Scientist: A phenylalanine on a helix stands out at this site, beside a strand and a second helix. The target is a bacterial PTS EIIA type-4 domain-containing protein, and the binder is a nanobody, numbered sequentially along its chain.

Target: MTGIVICHKSLAFDLIETASTILGHKEDLHGFSNEKITTEEAVTQIKSLIKTIGDPENVVFMVDLQGGNCWTIAKILTRSHSGYFVLSGVNLPMIFSFLTKKNQLSALDLIHTIEKDAHRGILLEP

Starting binder: QVQLQESGGGLVQAGGSLRLSCAASGTTFSISHAGWYRQAPGKERELVAGISRGGSAHYADSVKSRFTISRDNAKNTVYLQMNSLKPEDTAVYYCAALFEGLKGYLYWGQGTQVTVSS

Predicted complex (target, then binder):
Amino acid sequence: MTGIVICHKSLAFDLIETASTILGHKEDLHGFSNEKITTEEAVTQIKSLIKTIGDPENVVFMVDLQGGNCWTIAKILTRSHSGYFVLSGVNLPMIFSFLTKKNQLSALDLIHTIEKDAHRGILLEP
Amino acid sequence: QVQLQESGGGLVQAGGSLRLSCAASGTTFSISHAGWYRQAPGKERELVAGISRGGSAHYADSVKSRFTISRDNAKNTVYLQMNSLKPEDTAVYYCAALFEGLKGYLYWGQGTQVTVSS
């Protein structure tokens, strides 16, 4: 499974760098920003990125905002490939789950697990 | 400034061989993933070969078994060995790469012309 984080500004890169610093790796995880490019240009560039990394059968797009531009970019990409998935509301628990479990789970089990772990990482305290 | 520079293109007769090189400069970060693309006149740019961080290679069907991608991490350089060249291999060849530690943008070289005569 390959993960592509798509966010506004530098958020995708900062999330990945933070997770890499804590976990010691960022295998199969890539960032992309929609800054200063059109939706069409972003789709084209992400298609080239996917081909360069080996045209993986399964990709999960982790995006900042459901219904936002990054989400739209990801949804367009999923229309052409049944092995591509979109998760919105990306957070560190989601990324930690991806990096720690991607080699232990099937693609379908992984995407459901990282969605679940993203929610589990949000706790009201005390 | 991060730059990718291709070299090794030129004119070759059909059946011949060429070796392309793509050297990264302007950065201390290593290439993570890289690919060779080509664009013939009037055609869209297409992936020819790619190589992963771990050295696993993948190829377009049209070049499989004839072309070999490789990397030298000490030199931050990627190679394309092209054997049994055909006139339909004539194109501008572009290097593309992702880098460790840089933002996840795909960086592109300027291209090198490969011309295969019959």

How do they meet?

Colleague: Every structure and binding effect here is calculated, with none measured. The binder's K103 and Y105, in CDR3, rest against that phenylalanine, F13. Its Y37, L47, H33, H58 and L106 gather along the target's stretch from S48 to G54, mostly helix.

Scientist: What happens with L98V and Y105H, both in CDR3?

Colleague: Predicted binding is improved. Where Y105 lay on the target's F13, H105 sits against F32, I37 and Q45 and hydrogen-bonds to the backbone of S33. The binder's K103 also leaves F13, while position 98 trades light contact with the target's H30 and I53 for light contact with L49. A compact, polar ring plausibly suits the strand's edge, although neither mutation is tested alone. This mutant becomes the running best.

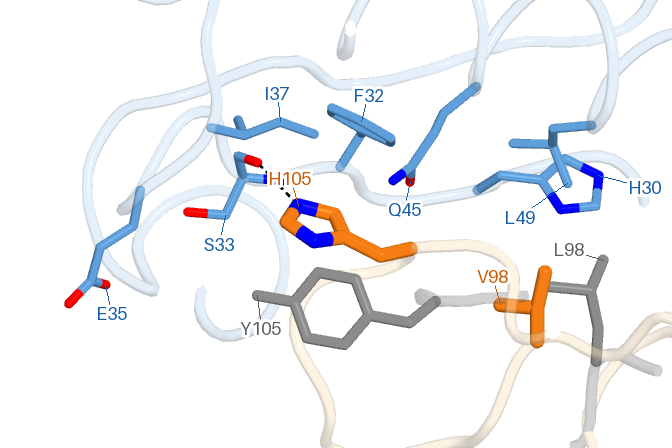
Y105H and L98V near the target's F32, S33, I37, Q45 and L49, with old side chains gray, new ones orange and target residues blue. In every panel, a dashed line is a polar contact in that particular model; the text counts only contacts that most of the models share.

Scientist: What about G104V, in the same loop?

Colleague: It leaves predicted binding greatly reduced. G104 lies lightly against the target's F13, G31 and F32, whereas valine finds no stable contact. The binder's K103 returns to F13, and its R53 loses the target's K26. I infer that the loop needs glycine's small size or backbone freedom here.

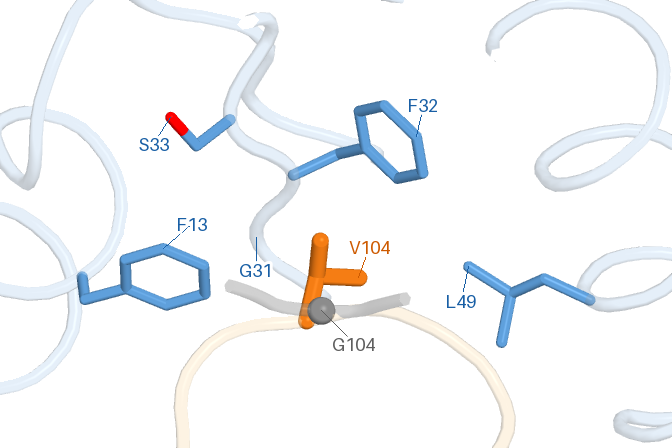
G104V with the target's F13, G31, F32, S33 and L49.

Scientist: And V98L with K103Y in CDR3?

Colleague: Predicted binding is sharply reduced. K103 makes a backbone-to-backbone hydrogen bond with the target's S33 and lies along S33 and E35. Tyrosine gives those up and settles on F13. L98 makes fuller contact with the target's L49 than valine does, but the pair still loses, perhaps because the loop's hold on the strand matters more.

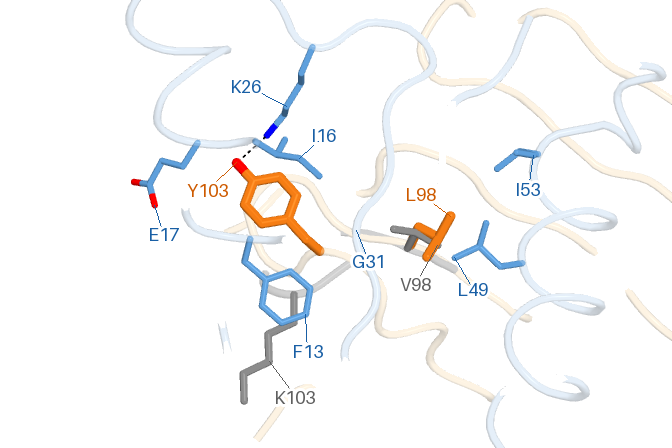
K103Y and V98L near the target's F13, G31 and L49, with the old binder laid onto the new pose.

Scientist: How does H33K, in CDR1, fare with K103L?

Colleague: This mutant's predicted binding is much reduced, and it has no reliable bound structure. In the running best, H33 rests on the target's H30 and I53. A flexible, charged lysine may replace that ring poorly, and leucine at 103 lacks a charge to complement the target's E35. Either mutation could be responsible.

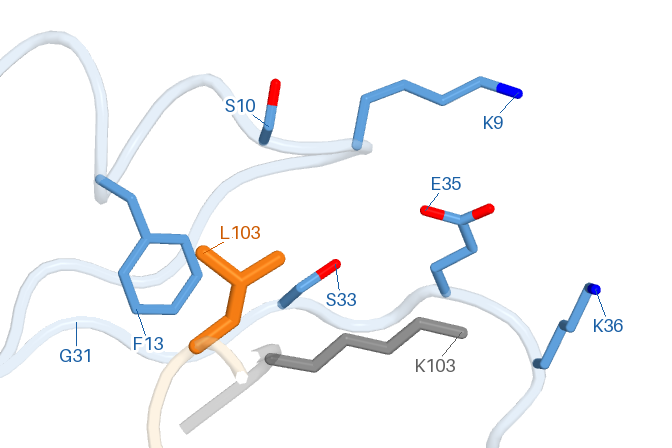
K103L near the target's S33, E35 and K36, with the mutant laid onto the earlier design's pose.

Scientist: Suppose H33S is paired with G104L?

Colleague: Again predicted binding is heavily reduced, with no trustworthy placement on the target. Serine may be too short to reach the target's H30 and I53, while leucine adds bulk where glycine fits beside the strand. The latter agrees with G104V, so the result says little about H33 itself.

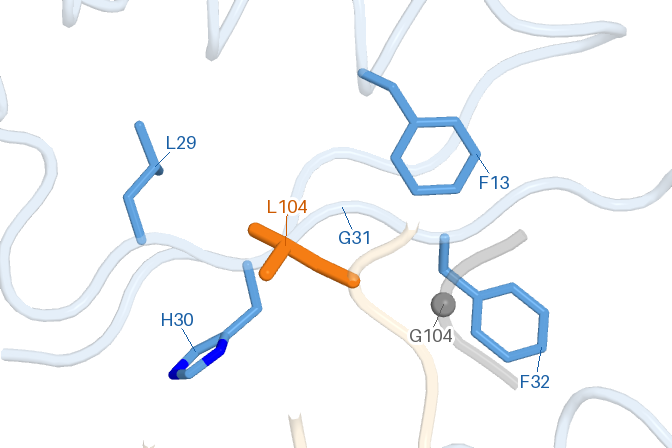
G104L with the target's F13, L29, H30, G31 and F32.

Scientist: What does L106S do in CDR3?

Colleague: On its own, it leaves predicted binding greatly reduced. L106 leans on the target's S48, and its backbone hydrogen-bonds to Q45. Serine could in principle keep that bond, yet no dependable complex emerges. That suggests leucine's nonpolar bulk helps seat the loop against the helix.

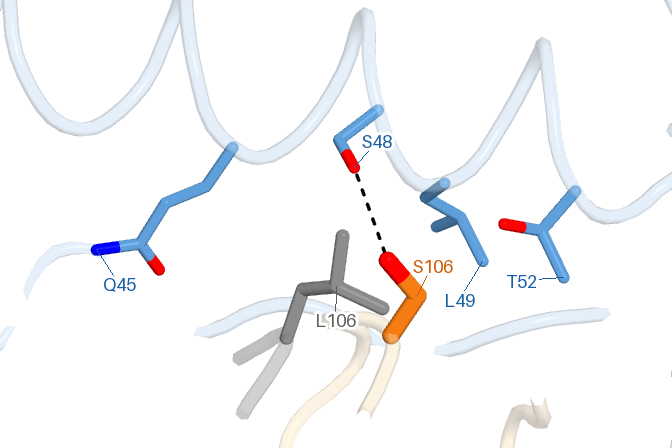
L106S with the target's Q45, S48, L49 and T52.

Scientist: What about R53Y in CDR2 with L102N in CDR3?

Colleague: Predicted binding is essentially unchanged, and the running best stays. R53 lies against the target's K26, which brings like charges together, and L102 only grazes F13. Neither replacement keeps a lasting contact. Losing the packing may be offset by relieving the repulsion, or both positions may contribute little.

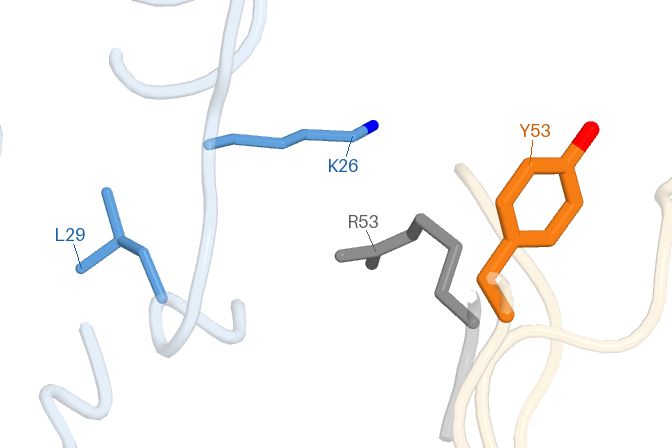
R53Y with the target's K26 and L29.

Scientist: And G50A in CDR2 with L106K?

Colleague: The pair has far reduced predicted binding and no credible docked arrangement. G50 just brushes the target's T52, so even a methyl group might crowd it. Lysine at 106 puts a charge where leucine meets S48. That fits a preference for nonpolar bulk there, though the two effects can't be separated.

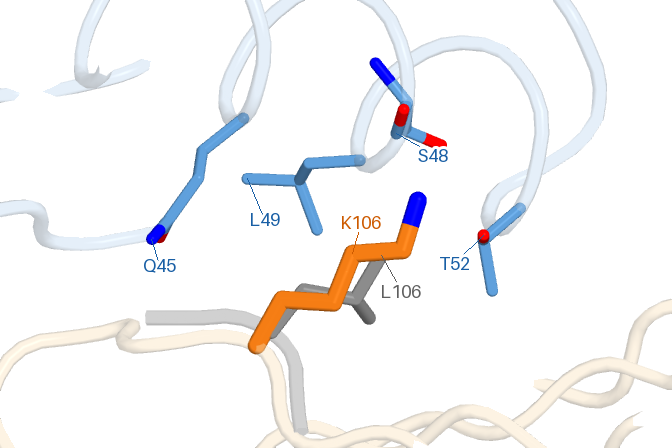
L106K near the target's Q45, S48, L49 and T52, with the mutant laid onto the earlier design's pose.

Scientist: What does K103A do by itself?

Colleague: Predicted binding is strongly reduced, and the binder's placement becomes uncertain. Alanine has the backbone atoms to bond with the target's S33, so the lysine side chain evidently contributes. Its length along S33 and its charge near E35 probably outweigh the nearby positive charge of the target's K36. The tyrosine and leucine mutants fit that reading too.

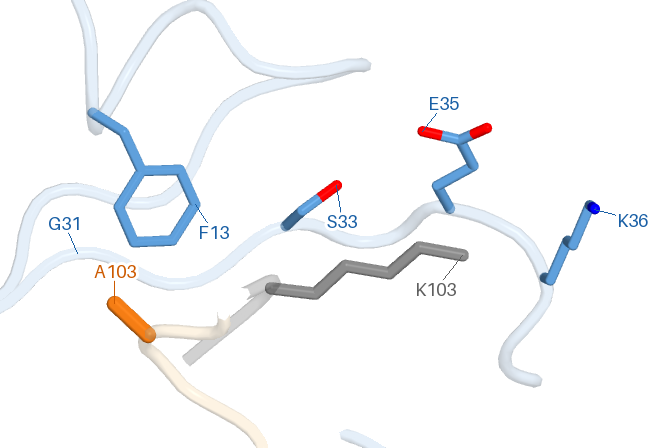
K103A near the target's S33, E35 and K36, with the mutant laid onto the earlier design's pose.

Scientist: How about G35Q, in CDR1?

Colleague: A large reduction in predicted binding follows. G35 makes only glancing contact with the target's T52, and with glutamine no convincing complex forms. A light contact needn't mean spare room: the missing side chain may be what lets the helix come close.

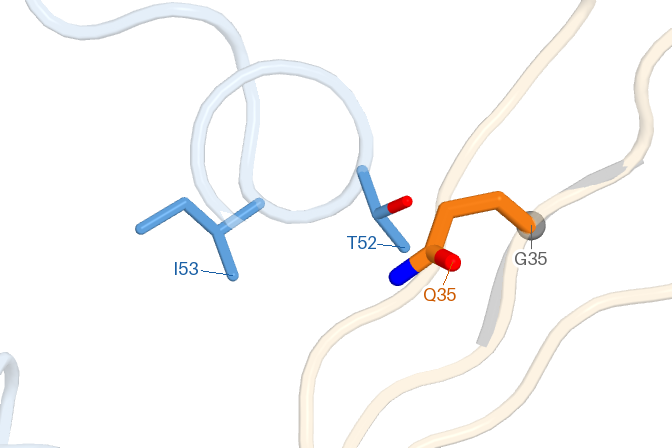
G35Q near the target's T52 and I53, with the mutant laid onto the earlier design's pose.

Scientist: And L102G, in CDR3?

Colleague: With this mutation, predicted binding is improved. Glycine skims the target's F13 much as leucine does, so the differences lie elsewhere. The binder's R53 gains a hydrogen bond to the backbone of K26, its V98 closes onto L49, and its E100 no longer sits near the target's like-charged E17. Glycine may let the loop settle more comfortably. This is the new running best, carrying L98V, Y105H and L102G.

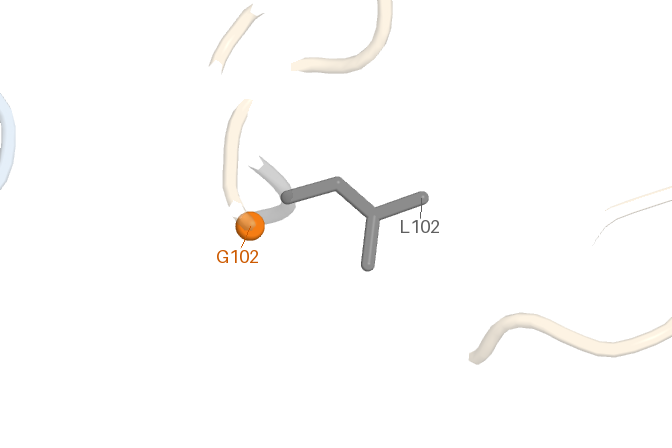
L102G, with no target residue close enough to be drawn.

Scientist: What happens with A34L in CDR1?

Colleague: Predicted binding is reduced by a wide margin. Both residues make only faint contact with the target's T52, so the local contacts don't explain it. The binder does lose R53's bond to K26 and V98's packing on L49, so the larger side chain may shift the surrounding loops.

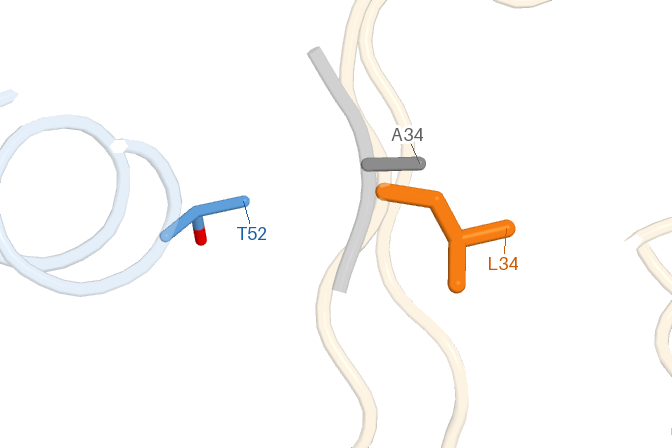
A34L with the target's T52.

Scientist: What about G101N and G104N together in CDR3?

Colleague: They leave predicted binding greatly reduced. N101 loses glycine's slight touch on the target's F13, while N104 presses on G31. The binder's K103 gives up its backbone bond to S33 and its contacts with S33 and E35, moving back to F13. The loop seems to be displaced from the strand, though either asparagine could contribute.

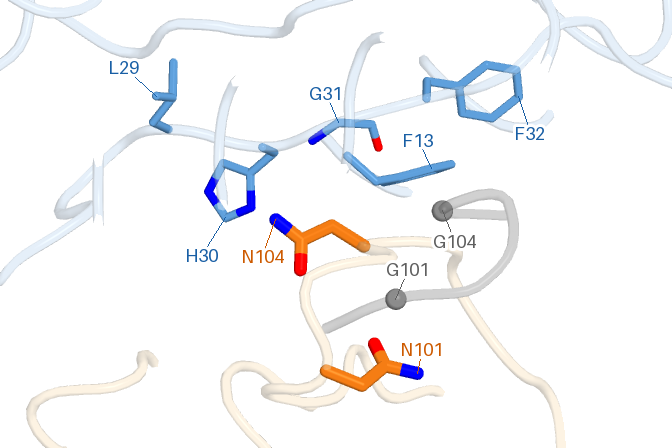
G104N and G101N with the target's F13, L29, H30, G31 and F32.

Scientist: And G101L with G102A?

Colleague: Here predicted binding is reduced, though more moderately. Position 101 moves from light contact with the target's F13 to light contact with E17, a poor partner for leucine. A102 still grazes F13, and the binder's V98 loses its packing on L49. Replacing both glycines may stiffen the turn.

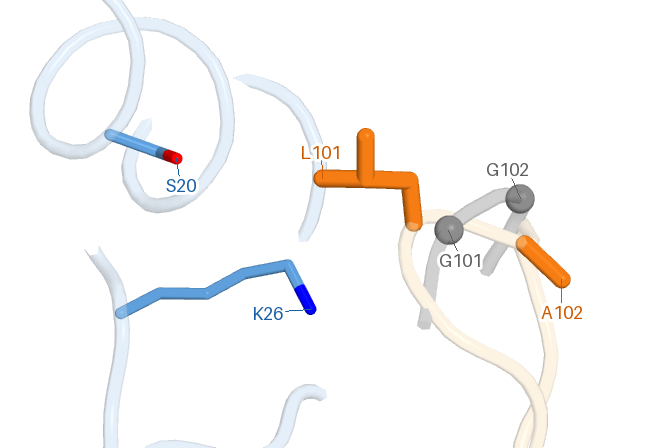
G101L and G102A near the target's S20 and K26, with the old binder laid onto the new pose.

Scientist: What does G104D do?

Colleague: Predicted binding is steeply reduced. Aspartate makes firmer contacts than glycine, lying against the target's H30 and hydrogen-bonding to the backbone of G31. But the binder's H33 loses H30, its R53 loses K26, and its K103 turns to F13. The new contacts appear to cost the wider fit. Every mutant with a side chain at 104 fares badly, whether nonpolar, polar or charged.

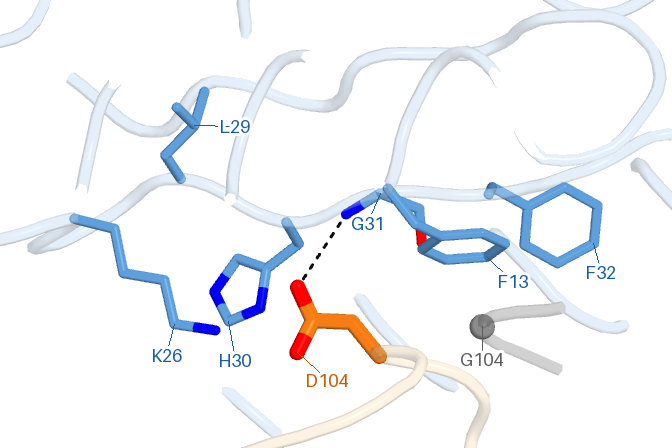
G104D with the target's F13, K26, L29, H30, G31 and F32.

Scientist: So which design is best overall?

Colleague: The one with L98V, L102G and Y105H. Its predicted binding is greatly improved over the start, and its interface is modelled with confidence.

Final binder: QVQLQESGGGLVQAGGSLRLSCAASGTTFSISHAGWYRQAPGKERELVAGISRGGSAHYADSVKSRFTISRDNAKNTVYLQMNSLKPEDTAVYYCAAVFEGGKGHLYWGQGTQVTVSS

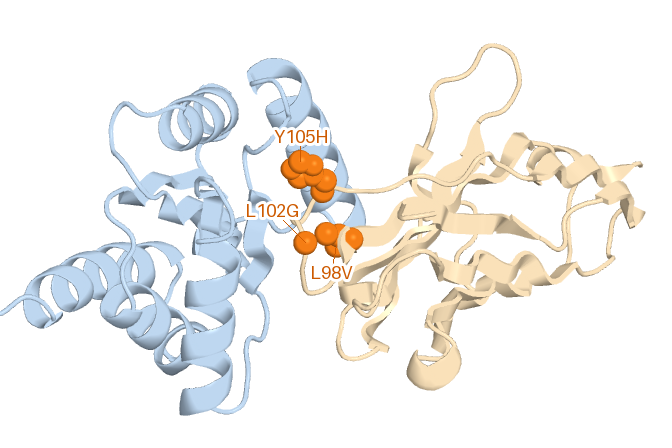
The whole final complex, with the target pale blue, the binder pale orange and the side chains that differ from the start as orange spheres.

Scientist: What does this target want from a binder?

Colleague: The predictions favor a CDR3 that lies along the target's strand around S33. That means a long, positive lysine at 103 beside S33 and E35, a histidine at 105 against F32, I37 and Q45, and a nonpolar leucine at 106 on S48. Glycine is preferred at 102 and 104, and possibly 101.

Along the helix, the binder's Y37 hydrogen-bonds to S48 and T52, L47 meets K51, and H58 bonds to the backbone of T52 and G54, though none of the three is varied. Its V98 rests on L49, and its H33 on H30 and I53. Its E100 forms a salt bridge with the target's K26, and R53 bonds to the backbone nearby, although a mutant lacking that arginine holds level.

The predictions disfavor larger side chains at binder positions 34 and 35, and perhaps 50, which all lie near the target's T52. They also disfavor trimming K103 or L106, or adding a side chain at 104. Prominent as the target's F13 is, the favored designs touch it only lightly, and mutants that put position 103 back on it all have much weaker predicted binding.